A binder for this site on the ribose-phosphate pyrophosphokinase N-terminal domain-containing protein has to cover a chemically mixed surface. Charged, polar and hydrophobic side chains lie close together across strands, loops and short stretches of helix, and polar groups that lose their water on binding need new partners. The starting design is a 74-residue minibinder that lays two helices across this surface.

Target sequence: MYKLFVTYKDFNISNAIVDFKQFAGGEWNVKLPKDVIEYGSYETETVRVDASIHDGDIMKLAILTDALHRFFGTGVRYVLDLSYLPYARQDRVMTEGESLSLRVFCDFINSMKYDLVCLTDPHSDVATALINNVSVNKQWCWGSQGISRHNYDAIVSPDAGALKKIYPQAQSAGLPVIEAMKTRDINTGEVSEPRFNADVKGKRLLIVDDICDGGRSFLNLGKVLKESGAVRVDLFVTHGIFSYNAKENLAQYIDNVYTRFDWTK

Starting binder sequence: MTEKEKEDKIWLLRYNYQYQVYEVLYELEEALEEAYENGEGSGDKDVDQLIEDFTFEMRDLLEDYLEEVKEVLR

The two are predicted to dock like this:
Amino acid sequence: MYKLFVTYKDFNISNAIVDFKQFAGGEWNVKLPKDVIEYGSYETETVRVDASIHDGDIMKLAILTDALHRFFGTGVRYVLDLSYLPYARQDRVMTEGESLSLRVFCDFINSMKYDLVCLTDPHSDVATALINNVSVNKQWCWGSQGISRHNYDAIVSPDAGALKKIYPQAQSAGLPVIEAMKTRDINTGEVSEPRFNADVKGKRLLIVDDICDGGRSFLNLGKVLKESGAVRVDLFVTHGIFSYNAKENLAQYIDNVYTRFDWTK
Amino acid sequence: MTEKEKEDKIWLLRYNYQYQVYEVLYELEEALEEAYENGEGSGDKDVDQLIEDFTFEMRDLLEDYLEEVKEVLR
């Protein structure tokens, strides 16, 4: 979904959901909303696009950006809020012959020449080096996400990769961090059950991470936490993809699931 | 960076900060309305906890914004 916000110097704001037209051959086209055309001929300060790109297809954004540049021209500020960055989990070549999909996507974004590109909790720090004029809205689970720090005794980090983002949130809340650690048997490929660096018995716990897709790892983590005596296990993720009925499956061992960006809605 | 380029970047950082503040304030208003409508038992305590949590969030937003401005000015 694409939302367009046009801010004028007199503080009037026009907003609309952008409707794309699809031709019989599958090609997209766009026309700016009539109200934007009629209202925004001069005195425009900022043109903002909020883009929810769940299919990794950048073509709609590119077409919309072309229409915006033609209509508003130079002398205005163009802002893009991507929220979720597609391909952020494909940020390196793992084997010879593979694409570097994140770089390809970021090159397209840069070609659109936004003056500011906002990301929220991107999976990879590489993205901040690849996107021009980027600003990162960091992971934050408290307050406006509907989560009170007073409901918990600790935050659980699901792996070592999540710790960097979790520590500031835990420190601000005055809560300890409990680390979940797994090992993989090289010979069998089996992954151990999570172990924890602190006792979880009798505790109310919040697991924090950036993405939930199918949720199997969080389900297993919740199961082990409950079996270890935790009395409440909640989950916060910034990007809730929630594939394969993940929310329903998570409910077996996760008491509440919170997300900033819910793909199922 | 030229001084104009720094000014433009700082303007855009302030724009993004203001946008995030409006989103947080909207969520605070919604949360306060829900707390009063539901008549939760320790309503005053729940409201105090909401305000404290949002105060921490607002402080964190401001600190992030100021750090980004500082990086541009460096």

All structures and effects here are computed rather than measured, with each outcome drawn from a comparison of predicted interfaces. Each variant is made from the best design so far, called the incumbent, and judged against it.

L50A shortens a leucine in binder helix 2 that has no consistent contact with the target. Our model suggests that the substitution severely hinders recognition, and the starting design remains the incumbent. The variant cannot be placed reliably on the target. Direct contacts do not explain this, but the leucine may support the packing that holds the binder's helices in position.

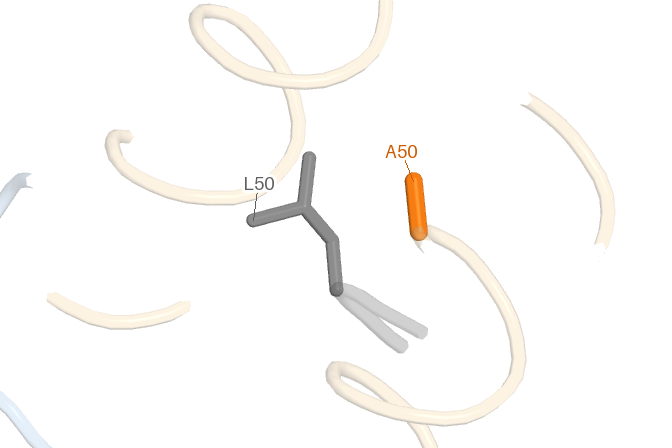
Close-up of L50A, with the old side chain gray and the new one orange; target residues, blue in these close-ups, are too distant to appear here. Throughout, dashed lines are the polar contacts of just the one model drawn; the text counts only contacts that most of the models share.

E27D removes a methylene from a helix 1 glutamate that rests against target S144. Basically, it pushes predicted binding downward. The aspartate keeps the charge and still meets S144, so the contacts offer no clear cause. Its shorter reach or lower helix propensity could be responsible.

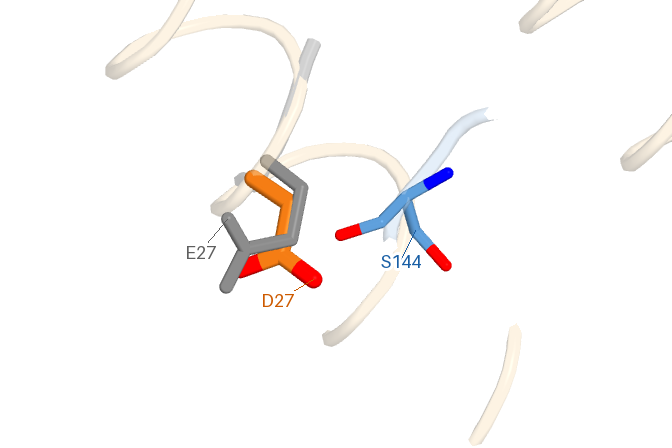
E27D beside target S144.

E57Q neutralizes a helix 2 glutamate that lies against target W140 and S144 and hydrogen-bonds to both the backbone and side chain of S144. In this model, the substitution appears to leave the binder worse at binding. Q57 retains only the W140 contact, and binder F54 also loses touch with target G143 and S144. Since the shape hardly changes, the loop probably favors a carboxylate, which can accept hydrogen bonds through both oxygens.

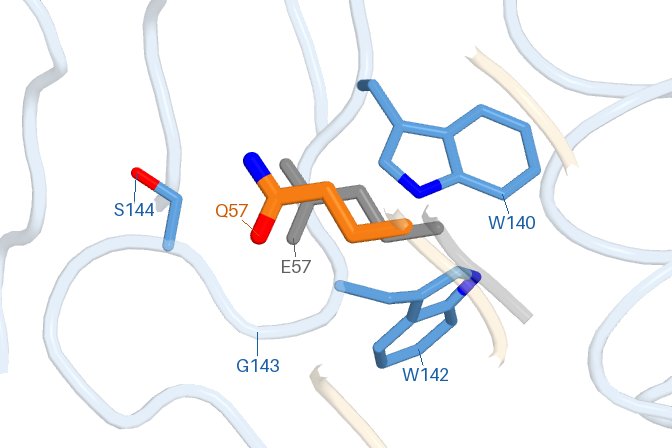
E57Q with target W140, W142, G143 and S144.

L12D puts a charge in helix 1, where the leucine nestles against target R77, D115 and L116. The variant is predicted to bind far less avidly than the incumbent, and no dependable bound arrangement emerges. Although R77 might seem a partner for an acid, aspartate likely sacrifices nonpolar packing while bringing negative charge close to D115.

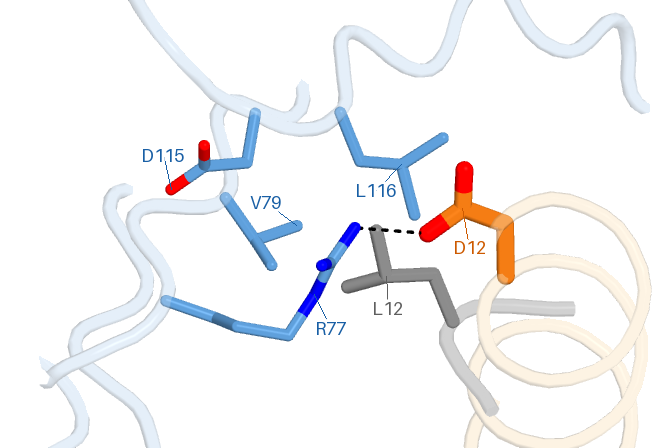
L12D among target R77, V79, D115 and L116.

E52Y replaces a helix 2 glutamate that lies along target R149, forms a salt bridge with it and hydrogen-bonds to target H150. Computed for E52Y: weaker binding to the target. The tyrosine only grazes R149, and the polar interactions are gone. A bulky neutral ring seems a poor replacement for a carboxylate next to this arginine and histidine.

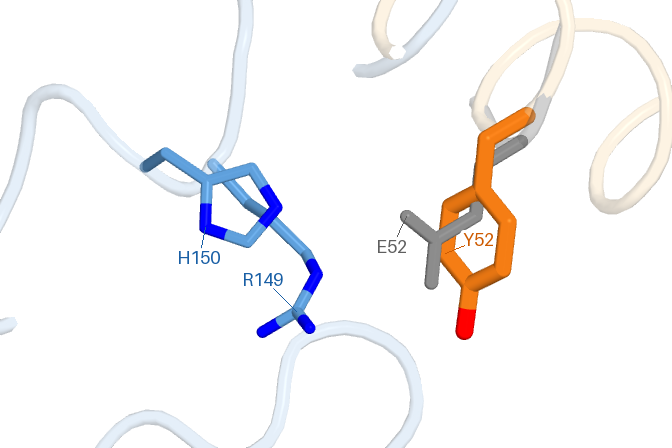
E52Y near target R149 and H150.

F54P introduces proline into helix 2, where the phenylalanine covers target G143 and S144. Our model suggests that this hinders recognition. P54 makes no lasting target contact. In helix 1, E23 loses its salt bridge to target R260, E27 leaves target S144, and N16 trades its hydrogen bond to target N137 for one to R48. Proline lacks a backbone amide hydrogen, so a distorted helix could account for such widespread changes.

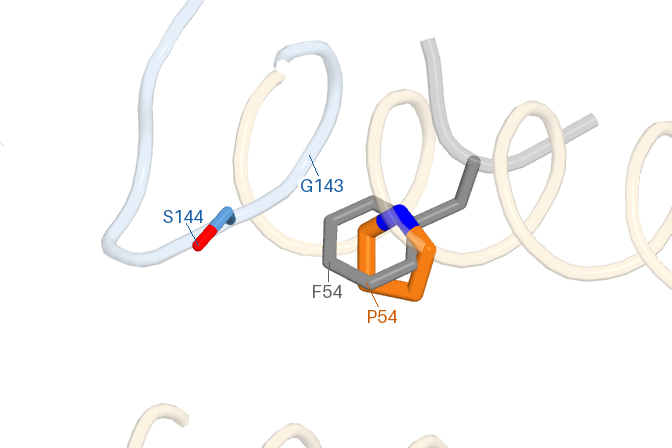
F54P opposite target G143 and S144.

N16V makes a helix 1 position nonpolar, removing an asparagine that touches target C118 and hydrogen-bonds to target N137. Basically, modelled binding drops sharply, and the binder no longer settles into a credible position. Valine cannot supply the side-chain hydrogen bond, and its branched shape may also fit poorly against the target's strands.

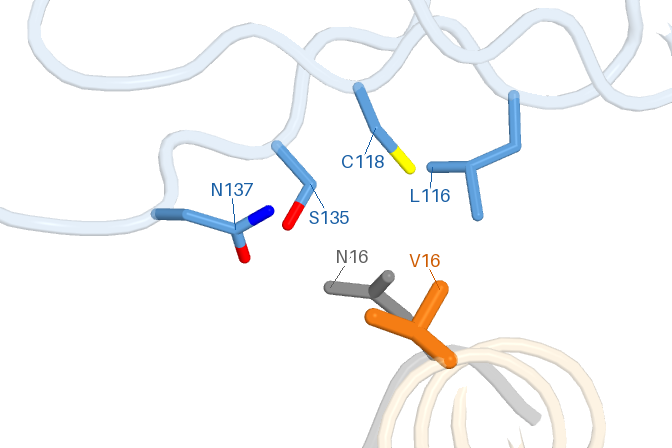
N16V with target L116, C118, S135 and N137.

F54T exchanges the ring over target G143 and S144 for a small, branched, polar side chain. In this model, the binder appears worse at binding. T54 has no persistent target partner, and the binder-to-target contacts E23–R260, E27–S144 and Q49–H150 disappear, although binder E52 gains packing against H150. Threonine's modest helix propensity may contribute to a shift in how the binder sits.

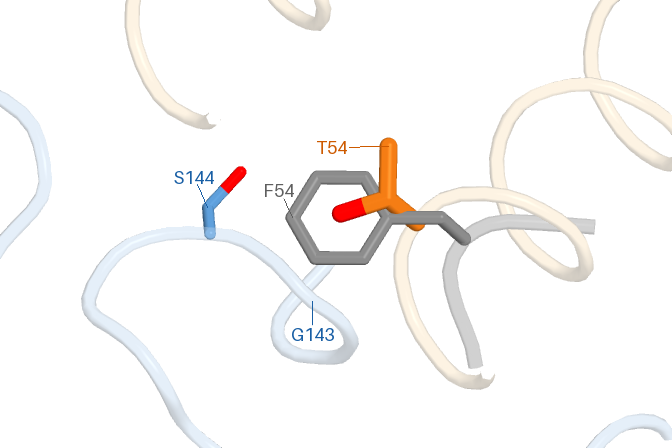
F54T beside target G143 and S144.

F54Q offers the same target residues, G143 and S144, a flexible amide in place of the ring. The variant is expected to bind less avidly than the incumbent. Q54 reaches S144 and binder E27 gains a hydrogen bond to that serine, but binder E57 loses its packing there and E23 again loses target R260. Touching the loop is apparently not enough if surrounding interactions suffer.

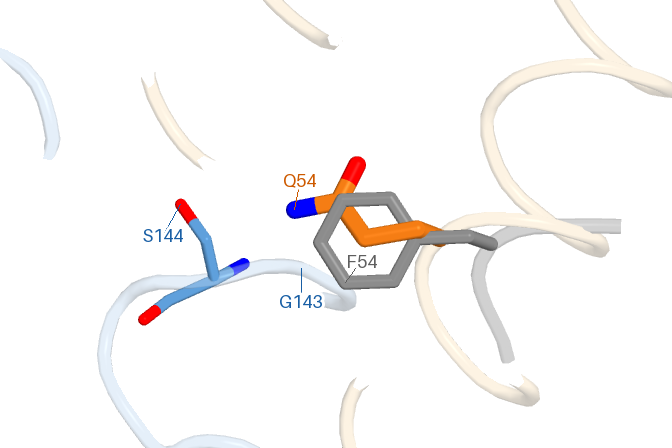
F54Q next to target G143 and S144.

E57K reverses the charge of the glutamate that sits against target W140 and hydrogen-bonds to S144. Computed for E57K: weaker binding. The lysine merely brushes target W140, W142 and S144. Binder E27 and F54 also come away from S144, and N16 loses its bond to target N137. Together with E57Q, this points to a preference for the carboxylate, whose role as an acceptor lysine cannot fill.

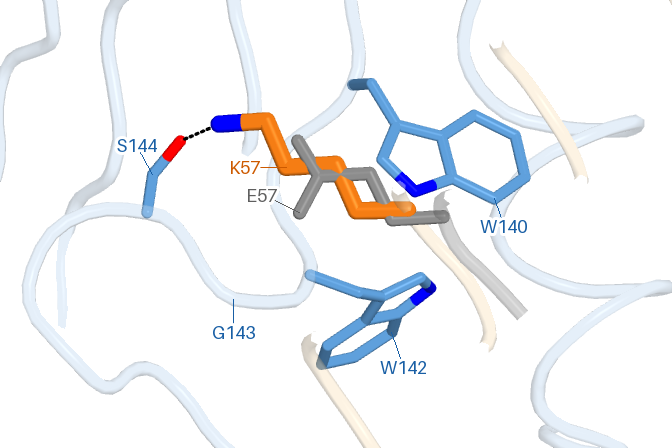
E57K with target W140, W142, G143 and S144.

F54H puts a smaller, more polar ring where phenylalanine meets target G143 and S144. Our model suggests that recognition is essentially unaffected, so the starting design is still the incumbent. H54 keeps the S144 contact. Binder Q49 gains a hydrogen bond to target S148, and binder E52 and F56 gain packing against H150 and W140 respectively, while D53 loses its salt bridge to target R149. These changes may roughly cancel.

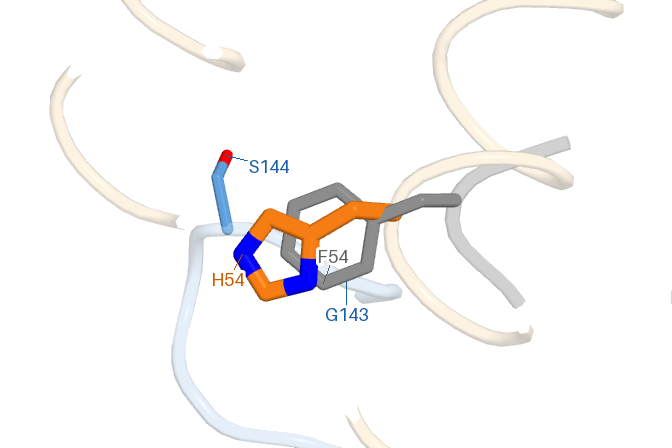
F54H alongside target G143 and S144.

D60F replaces a helix 2 aspartate that forms a salt bridge with target K138 and touches target W140. In this model, the substitution appears to leave the binder better at binding, and the variant becomes the incumbent. F60 gives up the salt bridge and lies against both K138 and W140. The lysine's methylenes and the tryptophan's ring plausibly form a nonpolar patch, and covering it may be worth more than an ion pair that competes with water.

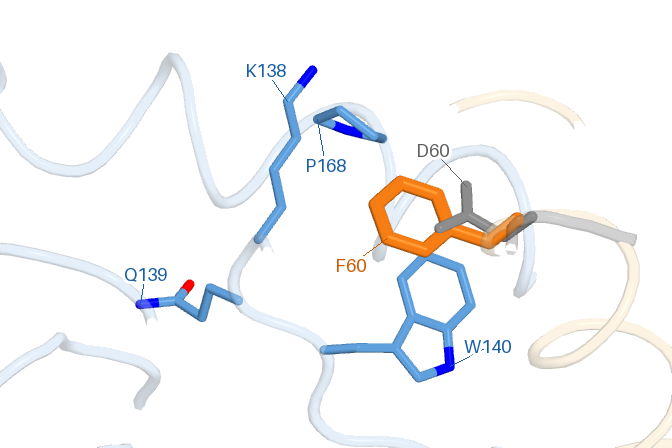
D60F with target K138, Q139, W140 and P168.

E67L, made with F60 in place, changes a glutamate late in helix 2 that only skims target K138. The variant is predicted to bind about as well as the incumbent and is not carried forward. L67 finds no regular contact with the target. The position probably lies too far toward the rim for added hydrophobic surface to be buried.

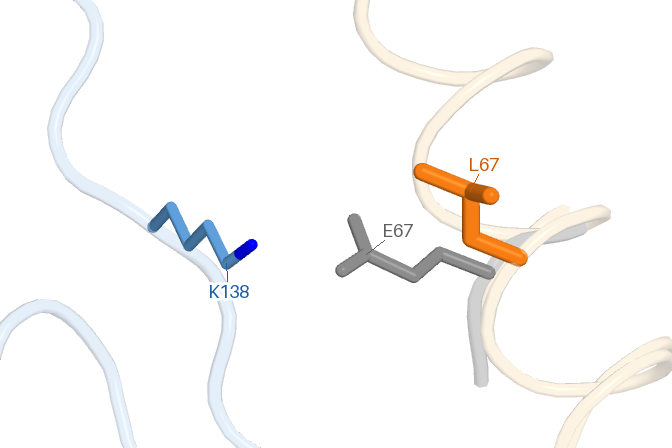
E67L near target K138.

N16D gives a negative charge to the helix 1 residue that touches target C118 and hydrogen-bonds to N137. Basically, this pushes computed binding downward. D16 exchanges those contacts for a salt bridge with target R48, but also sits near the like charge of target D81. The binder-to-target packing of Q20–N137, Q49–H150 and F54–G143 is lost, while E52–H150 packing appears. Considered with N16V, this suggests that the site suits a polar but neutral side chain.

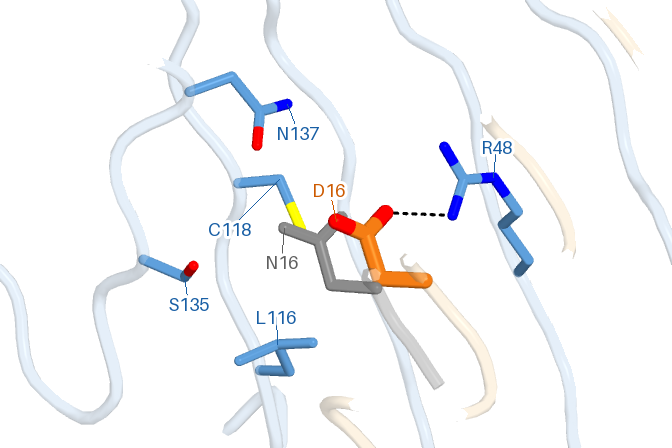
N16D among target R48, L116, C118, S135 and N137.

F54N, also on the F60 background, places a short amide where the ring contacts target G143 and S144. In this model, the binder appears no better or worse at binding, and F54 stays. N54 makes only glancing contact with those residues, while binder Q49 and E52 gain packing against target S148 and H150 respectively. A ring is therefore not essential in this background. The contacts do not clearly explain why asparagine is tolerated when glutamine is not, and the different incumbents complicate that comparison.

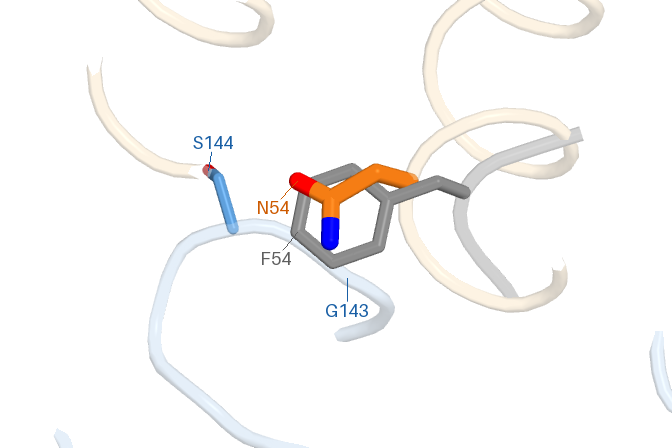
F54N facing target G143 and S144.

F60M swaps the ring lying against target K138 and W140 for a flexible thioether side chain. The variant is expected to bind more avidly than the incumbent and takes its place. M60 touches the same residues, so a change of partners cannot explain the gain. Methionine may conform more closely to the lysine and tryptophan while preserving the nonpolar character of phenylalanine.

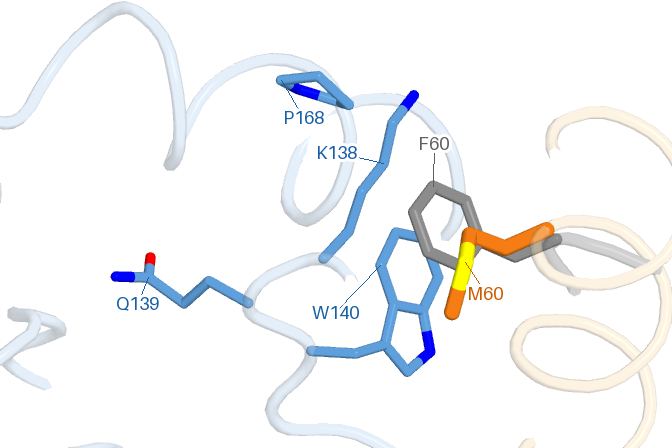
F60M with target K138, Q139, W140 and P168.

E52D shortens a helix 2 glutamate that, in the M60 incumbent, hydrogen-bonds to target H150. Computed for E52D: weaker binding, so glutamate is retained. D52 keeps that hydrogen bond and even adds a salt bridge to target R149, leaving the loss unexplained by contacts. Lower helix propensity or strained geometry may outweigh the added ion pair.

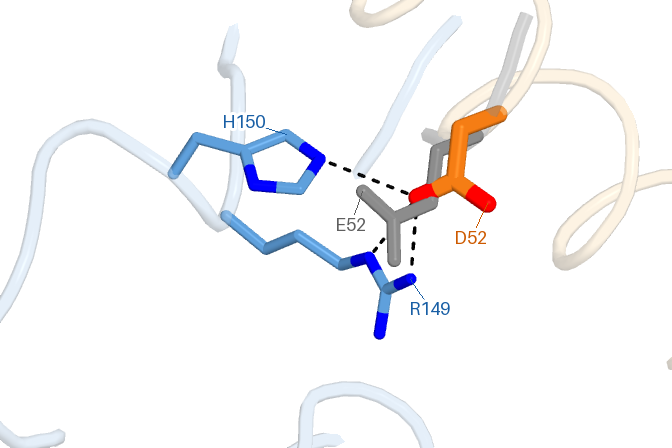
E52D beside target R149 and H150.

The best design overall differs from the start only by D60M, reached through D60F and then F60M. Its modelled interface is confident, and it is predicted to bind far better than the starting design.

Final binder sequence: MTEKEKEDKIWLLRYNYQYQVYEVLYELEEALEEAYENGEGSGDKDVDQLIEDFTFEMRMLLEDYLEEVKEVLR

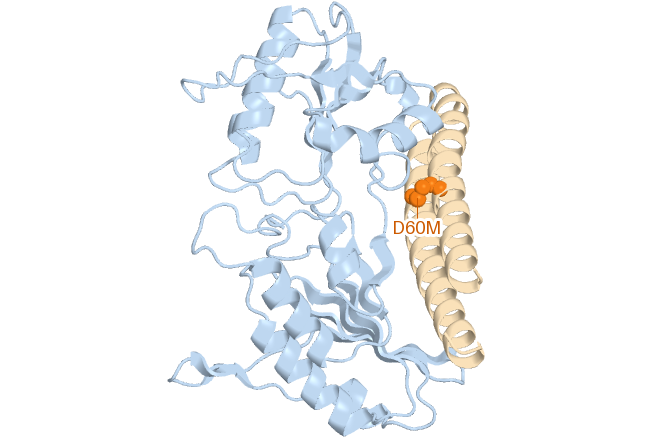
The whole final complex, with the target pale blue, the binder pale orange and the side chain introduced by D60M shown as orange spheres.

Along helix 1, the predictions favor keeping hydrophobic L12 against target R77, D115 and L116, and the neutral amide of N16 beside target C118 and N137. Glutamate is preferred to aspartate at binder position 27. Binder D8 pairs with target R77, the aromatic W11, Y15 and Y19 cover the strands, and Q20 hydrogen-bonds to target N137, although no variant tests these positions.

Along helix 2, the predictions favor a nonpolar side chain at position 60 against target K138 and W140, with methionine ahead of phenylalanine. They also favor glutamate at 57 for hydrogen bonding to target S144, glutamate at 52 beside target H150, and leucine at 50 despite its lack of a direct partner. Position 54 accepts phenylalanine, histidine or asparagine in the backgrounds tried, and leucine at 67 brings no benefit. The untested binder residues Q49, D53, F56, D64 and E68 complete the modelled interface, with D64 maintaining a salt bridge to target K138.

The largest predicted penalties come from shrinking L50 to alanine, placing aspartate at 12 and placing valine at 16. The predictions also argue against aspartate at 16, glutamine or lysine at 57, tyrosine or aspartate at 52, and proline, threonine or glutamine at 54. A nearby positive charge on this target is not sufficient reason to choose aspartate: at binder positions 16, 52 and 60 it forms a salt bridge, yet in each case another side chain gives better predicted binding.